User: The target is a putative cytoplasmic protein from Gammaproteobacteria.

Target sequence: MSIQLKRIYDPVADNDGRRVLVDGMWPRGVKKADAALDDWYKSVAPSSDLRRWFGHDRDRWKKFCDCYRAELDASDNDDLVALREIVADQDVTLLFAARDTECNHAVVLKSWLEGAHERSAAHR

Starting nanobody, numbered sequentially along the chain: EVQLVESGGGLVQPGRSLTLSCAASGFTISNKIMGWYRQAPGKQRELVAAIYRTVPFYADSVKGRFTISRDNAKNSIYLQMNSLRPEDTALYYCAAFRSEDESYYWGQGTQVTVSS

The predicted pose of the binder on its target:
């Protein structure tokens, strides 16, 4: 199984697998009918306090990564549970709206999900 | 009414330790970005340490010597300052990030003076 990252504005591809939006707010300029989403797990996104503090400031990127991982580690919300289950079972594309494709929360979420998957496989 | 009240400052010799405390009222600190800033005479206010949930951050100048912590039951944060140096002399402020307008609440400050 694989986890891909893609901007929601990029074209839909056959190899996207399950298409999951992981932003906390609906992307500007995207009609729901056109999005080709399988799921919208908005509760996996960073908290409002953390998101506003970060403000897509690259000088704060490393600290943002650490803080968001701390939120994910502490979280047991239904969206995060569901997302962990589907990435264990099938190929998933995490969709996000941010212009900065390198310094956004979806990058952190992918890494965190891959770490959880490895721990589950190693636990066997 | 939001208040941040610092305490624990004083005059100490180089190489000694101090613990600063900041008691918060008017809000709960548990999900807030909290921090310590300092300002020496003639210098700009600078970040010393911050904490969010379980994640601390430190200025390079204090790494390995200072430890930030929090106690949610007391609604307080702390700064353990070890191996103090004369350049640590400053007015130390407690701060809380306000997400509503992306600014900070500030305490009044507590003076730390490191001198032989």

Expert: The structures here are computed, so every effect on binding is a prediction rather than a measurement.

User: What does Lys32→Asn/Tyr52→Phe/Glu102→Asp do to the nanobody?

Expert: It is expected to hurt. Originally, binder Lys32 forms a salt bridge with target Asp49, binder Tyr52 hydrogen-bonds to target Ser47 and Glu71, and binder Glu102 grazes target Arg52. Losing the lysine's charge and the tyrosine's hydroxyl may be costly, but the variant cannot be placed reliably. The starting sequence remains the working design.

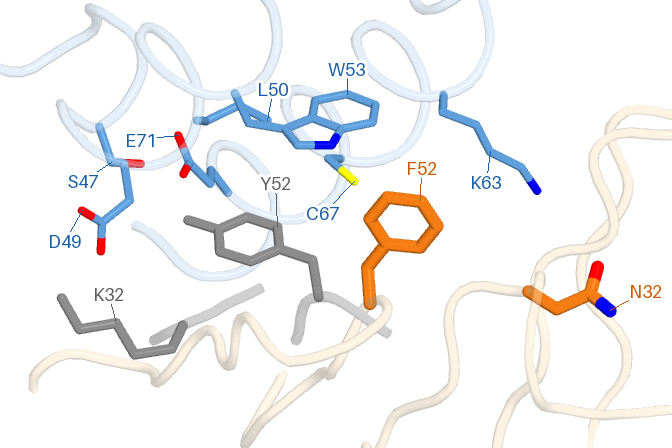
Tyr52→Phe/Lys32→Asn, with old side chains gray, new ones orange, and target residues, including Ser47, Asp49 and Glu71, blue. Throughout, dashed lines are the polar contacts of just the one model drawn; only those that persist from model to model count as bonds in the text.

User: What about Arg53→Gln/Glu100→Asp?

Expert: Predicted affinity is about the same, so neither is kept. Binder Arg53 rests against target Glu71, and binder Glu100 only brushes target Arg52. Neither forms a salt bridge, which may explain the tolerance, though the new contacts are uncertain.

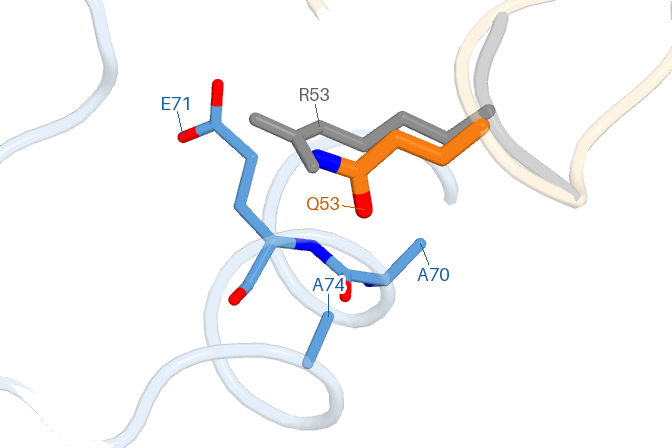
Arg53→Gln with target Ala70, Glu71 and Ala74.

User: And Phe57→Met/Ser99→Arg?

Expert: Predicted affinity is lower. Binder Phe57 lies against target Trp53, Lys63 and Cys67, while binder Ser99 hydrogen-bonds to target Asp49 and, through the backbone, Arg52. The variant's pose is unresolved, but methionine gives up a flat ring, and arginine may crowd or repel target Arg52.

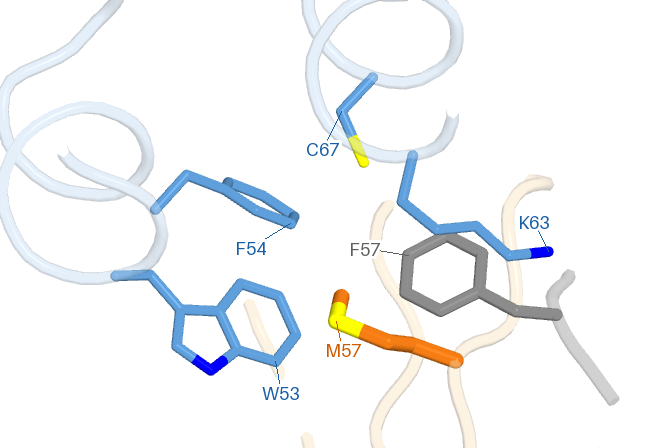
Phe57→Met with target Trp53, Phe54, Lys63 and Cys67.

User: How does Ile33→Ala/Ser99→Gly fare?

Expert: This pair is expected to hurt. Alanine shortens the side chain that meets target Trp53, and glycine removes the hydroxyl that bonds to target Asp49. Less hydrophobic contact or a looser CDR3 loop could be responsible, though there is no dependable pose to check.

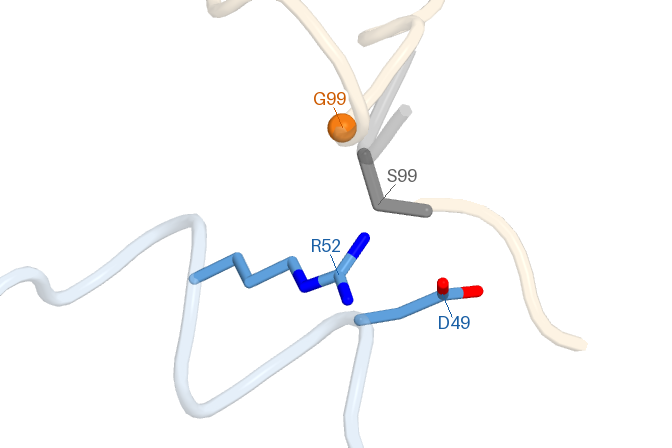
Ser99→Gly laid onto the working design's pose, with target Asp49 and Arg52.

User: What happens with Phe57→Gln/Glu100→Gln?

Expert: Predicted affinity is essentially unchanged, and the working design stays. The binder gives up a ring against target Trp53 and a charge near target Arg52. With the new geometry uncertain, the contacts do not explain why losing the ring is tolerated.

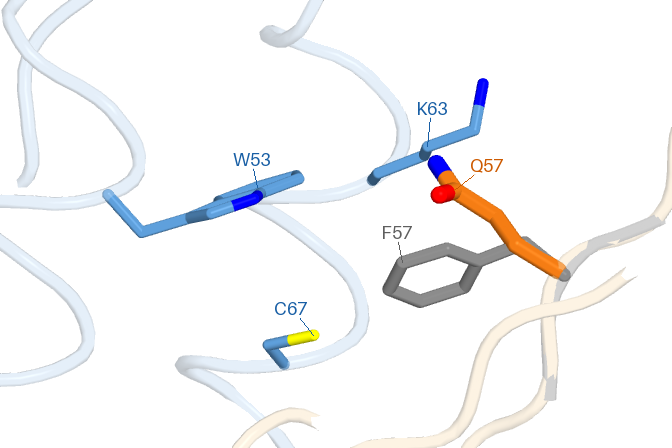
Phe57→Gln laid onto the working design's pose, with target Trp53, Lys63 and Cys67.

User: What about Ser30→Thr/Glu102→Asp?

Expert: It is expected to help, and both substitutions enter the working design. Where binder Glu102 grazed target Arg52, the shorter Asp102 forms a salt bridge. Elsewhere, binder Ala50 meets target Trp53, binder Phe57 reaches target Phe54, and binder Tyr104 hydrogen-bonds to target Trp53. Binder position 30 makes no lasting contact either way, though an indirect contribution is possible.

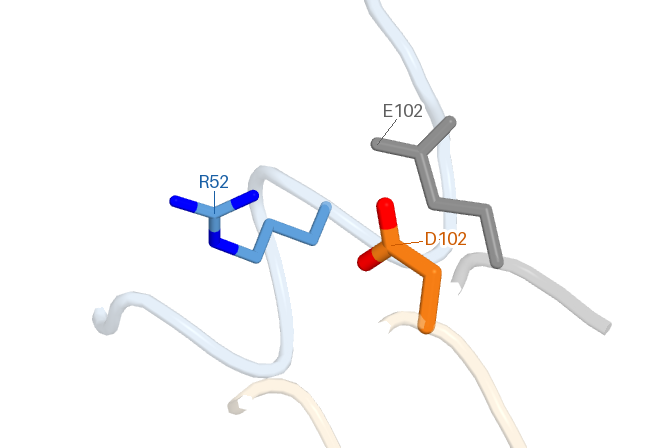
Glu102→Asp with target Arg52.

User: And Arg53→Leu/Ser99→Ala?

Expert: Predicted affinity is higher, and both carry forward. Binder Leu53 lies against target Ala70 and Glu71 as arginine did, suggesting that this spot needs no positive charge. Binder Ala99 loses the hydrogen bond to target Asp49 but still touches it and keeps the backbone bond to target Arg52. No added contact explains the gain.

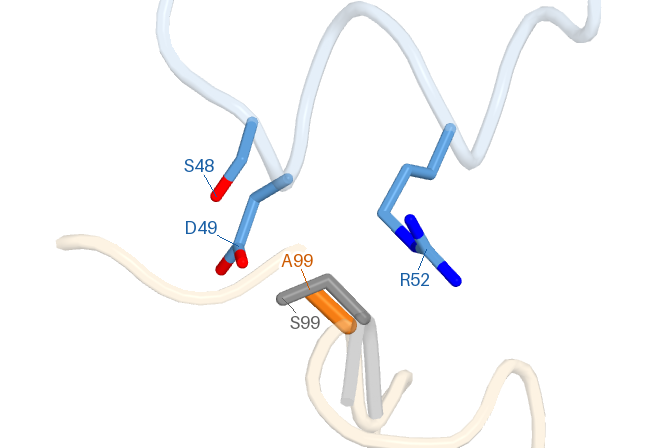
Ser99→Ala with target Ser48, Asp49 and Arg52.

User: How does Leu53→Phe/Val55→Asn/Phe57→His compare?

Expert: Predicted affinity is far lower. In the working design, these CDR2 residues cover a stretch of the target: Leu53 on Ala70 and Glu71, Val55 on Asp66 and Cys67, and Phe57 on Trp53, Phe54, Lys63 and Cys67. The more polar asparagine and histidine may suit that packing poorly, but no trustworthy pose emerges.

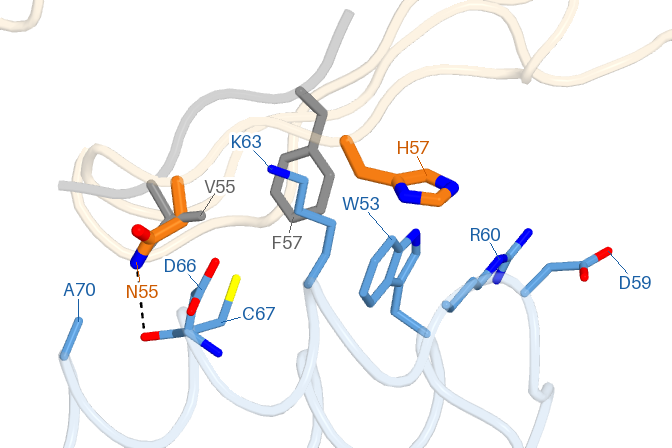
Phe57→His/Val55→Asn with target residues including Trp53, Lys63, Asp66 and Cys67.

User: What about Leu53→Phe/Pro56→Ser/Asp102→Glu?

Expert: This variant is expected to help and becomes the working design. Binder Phe53 keeps the contacts with target Ala70 and Glu71 and extends along the helix to Ala74. Binder Ser56 preserves proline's backbone hydrogen bond to target Lys63, while binder Glu102 touches target Arg52 without the salt bridge. The ring's wider reach is a plausible benefit, though it is not isolated.

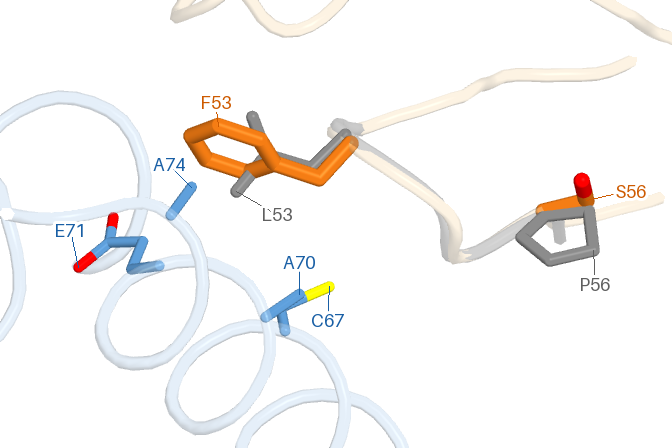
Leu53→Phe/Pro56→Ser with target Cys67, Ala70, Glu71 and Ala74.

User: What does Glu102→Trp/Tyr104→Glu do?

Expert: It is expected to hurt badly. Binder Trp102 still touches target Arg52, but without a complementary charge, and binder Glu104 loses tyrosine's hydrogen bond to target Trp53. Binder Ala99 gains a backbone bond to target Asp49, yet binder Glu100 now sits near that same acid, probably adding repulsion.

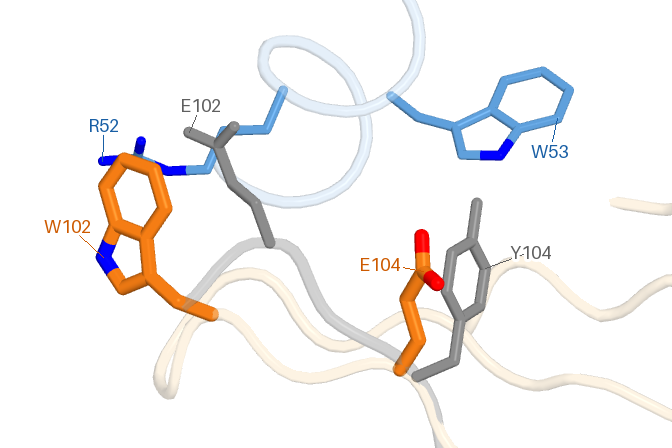
Glu102→Trp/Tyr104→Glu with target Arg52 and Trp53.

User: And Ser56→Arg/Glu102→Asn/Tyr104→Thr?

Expert: Predicted affinity is lower. Binder Arg56 retains the backbone bond to target Lys63, but binder Asn102 only skims target Arg52, and binder Ile33 loses contact with target Asp49. Binder Thr104 also drops the bond to target Trp53, presumably because its hydroxyl cannot reach as far as tyrosine's.

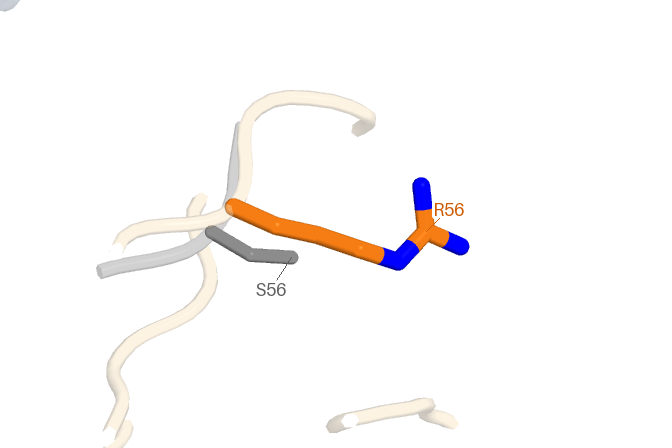
Ser56→Arg, with no target residue close enough to be drawn.

User: How does Thr30→Ile/Val55→Leu/Ala99→Ser fare?

Expert: It has much lower predicted affinity and no reliable pose. Binder Thr30 has no stable contact to lose, and Ser99 previously fit beside target Asp49. That casts suspicion on leucine, which may be too long for valine's place against target Asp66 and Cys67, but the effects cannot be separated.

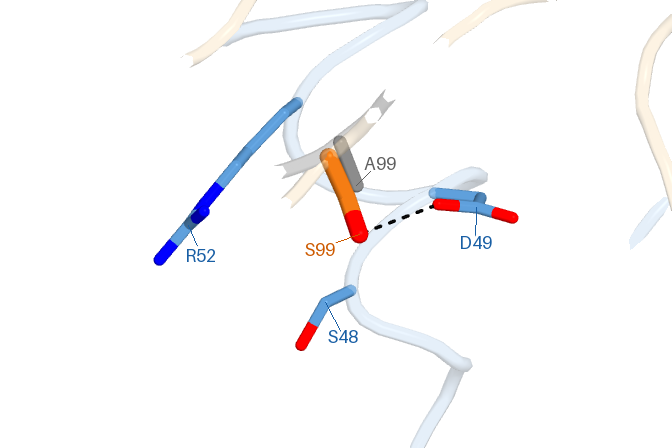
Ala99→Ser with target Ser48, Asp49 and Arg52.

User: What happens with Val55→Leu/Phe57→Leu/Ala99→Ser?

Expert: This is also expected to hurt greatly. Binder Val55 and Phe57 both touch target Cys67, and Phe57 meets the target's Trp53 and Phe54 rings. Leucine keeps both positions hydrophobic, so shape may matter too. The new contacts are unknown, however, and Ser99 could share the blame.

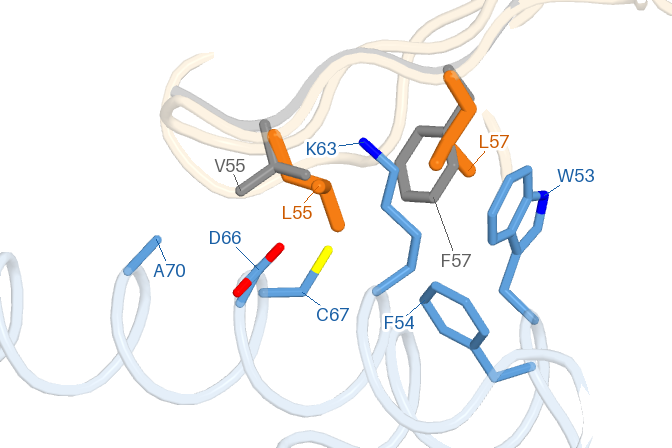
Val55→Leu/Phe57→Leu laid onto the working design's pose, with target residues including Trp53, Phe54, Asp66 and Cys67.

User: What about Lys32→Gly/Glu102→Asp?

Expert: Predicted affinity is far lower. Glycine removes the salt bridge to target Asp49, and binder Asp102 hardly reaches target Arg52 this time. CDR2 loosens too: binder Val55, Ser56 and Phe57 lose contacts with target Cys67, Lys63 and Trp53, respectively. Since Asp102 appears in earlier working designs, losing the lysine is the likelier cause.

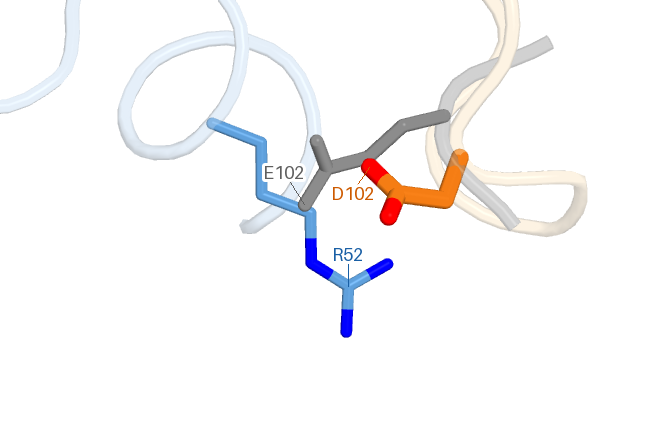
Glu102→Asp with target Arg52.

User: And Ile33→Leu/Phe57→Tyr/Glu102→Arg?

Expert: Together they are expected to hurt severely. Leucine changes the branching against target Asp49 and Trp53, tyrosine adds a hydroxyl to the ring beside target Phe54, and arginine reverses the charge next to target Arg52. Crowding or repulsion is plausible, but the variant's placement is too uncertain to say.

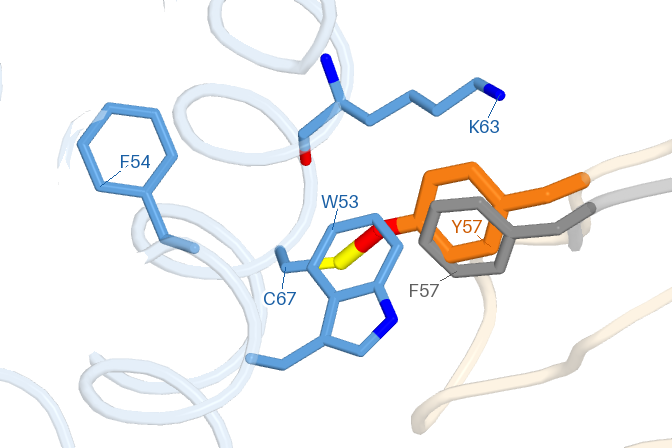
Phe57→Tyr with target Trp53, Phe54, Lys63 and Cys67.

User: How does Tyr52→Val/Ser56→Pro/Phe97→Leu compare?

Expert: Its predicted affinity is much lower. Binder Tyr52 bonds to target Ser47 and Glu71 while lying against Leu50 and Cys67, and binder Phe97 covers target Arg52 and Trp53. Proline previously kept the backbone bond to target Lys63, so the missing rings are the stronger suspects, though no clear pose confirms it.

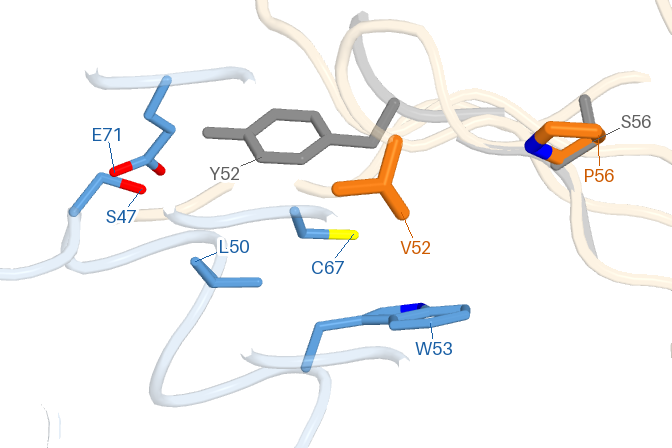
Tyr52→Val/Ser56→Pro laid onto the working design's pose, with target residues including Ser47, Leu50, Cys67 and Glu71.

User: What does Ala99→Lys/Glu100→Ala do?

Expert: It is expected to hurt a great deal. Binder Lys99 spreads over target Ser48, Asp49 and Arg52, but both substituted positions lose their backbone bonds to Arg52. Binder Lys32 also loses its salt bridge to target Asp49, although binder Leu47 now touches target Trp53. The long new lysine may shift how the nanobody sits.

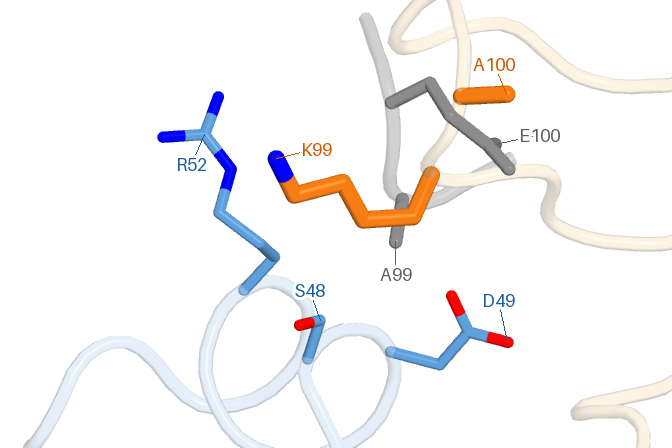
Ala99→Lys/Glu100→Ala with target Ser48, Asp49 and Arg52.

User: What about Val55→Phe/Tyr104→Ser?

Expert: Predicted affinity is sharply lower. Phenylalanine may overfill valine's space against target Asp66 and Cys67, and serine is probably too short to keep tyrosine's bond to target Trp53. Without a settled pose, both explanations are tentative.

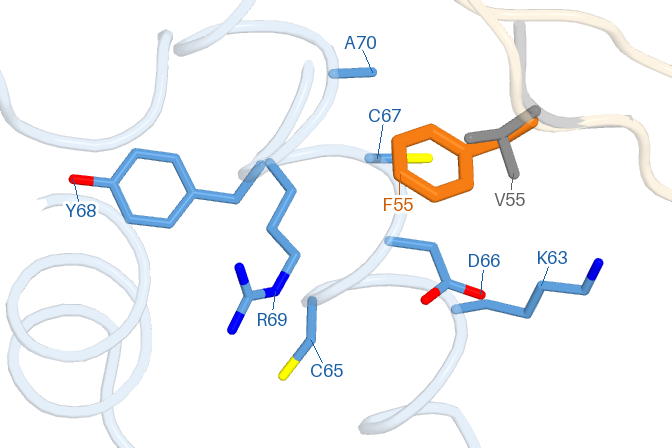
Val55→Phe laid onto the working design's pose, with target residues including Asp66, Cys67 and Ala70.

User: And Ile33→Leu/Phe57→His/Ala99→Ser?

Expert: This variant is expected to hurt heavily. Binder Ile33 and Phe57 both touch target Trp53, so reshaping one and making the other more polar may disturb a shared hydrophobic patch. Serine also restores a hydroxyl near target Asp49. The resulting arrangement is unclear, and no single substitution can be blamed.

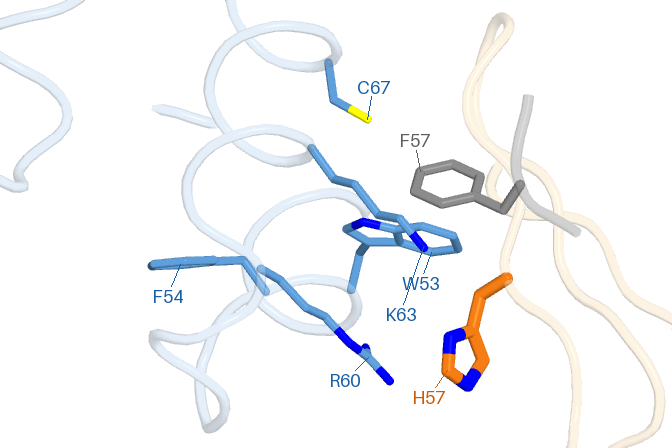
Phe57→His with target residues including Trp53, Phe54, Lys63 and Cys67.

User: Which design comes out best overall?

Expert: The working design with Ser30→Thr/Arg53→Phe/Pro56→Ser/Ser99→Ala does, with binder position 102 back at glutamate. Its predicted affinity is far higher than the starting nanobody's, and its interface is modeled with moderate confidence.

Final sequence: EVQLVESGGGLVQPGRSLTLSCAASGFTITNKIMGWYRQAPGKQRELVAAIYFTVSFYADSVKGRFTISRDNAKNSIYLQMNSLRPEDTALYYCAAFRAEDESYYWGQGTQVTVSS

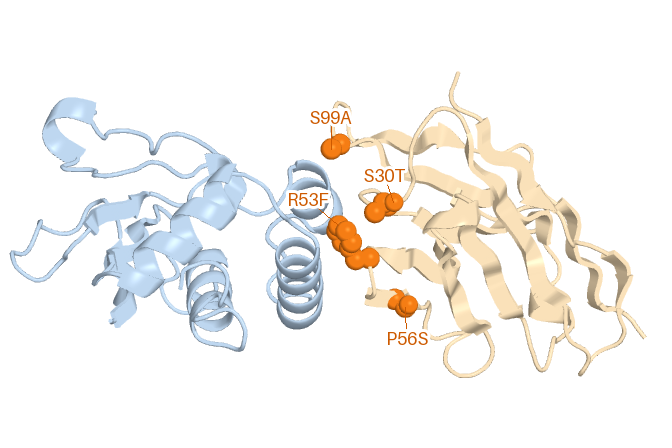
The whole final complex, with the target pale blue, the binder pale orange, and side chains that differ from the start as orange spheres.

User: What does this target want from a binder?

Expert: The predictions favor closely fitted hydrophobic side chains around target Trp53, supplied by binder Ile33, Ala50, Phe57 and Phe97, with Tyr104 adding a hydrogen bond. Along the target helix bearing Cys67, Glu71 and Ala74, they favor compact Val55, aromatic Phe53, and Tyr52, which offers both a ring and a hydroxyl.

At target Asp49 and Arg52, the favored binder residues are positive Lys32, small Ala99 and an acid at 102. Backbone hydrogen bonds link binder positions 99 and 100 to target Arg52, and binder position 56 to target Lys63.

The predictions disfavor variants that remove binder Lys32, Tyr52 or Tyr104, make position 55 larger or polar, or put a long positive side chain at 99. Replacing binder Phe57 usually accompanies lower predicted affinity, with the early glutamine variant as the exception. Because every variant combines substitutions, these single-position preferences remain inferences.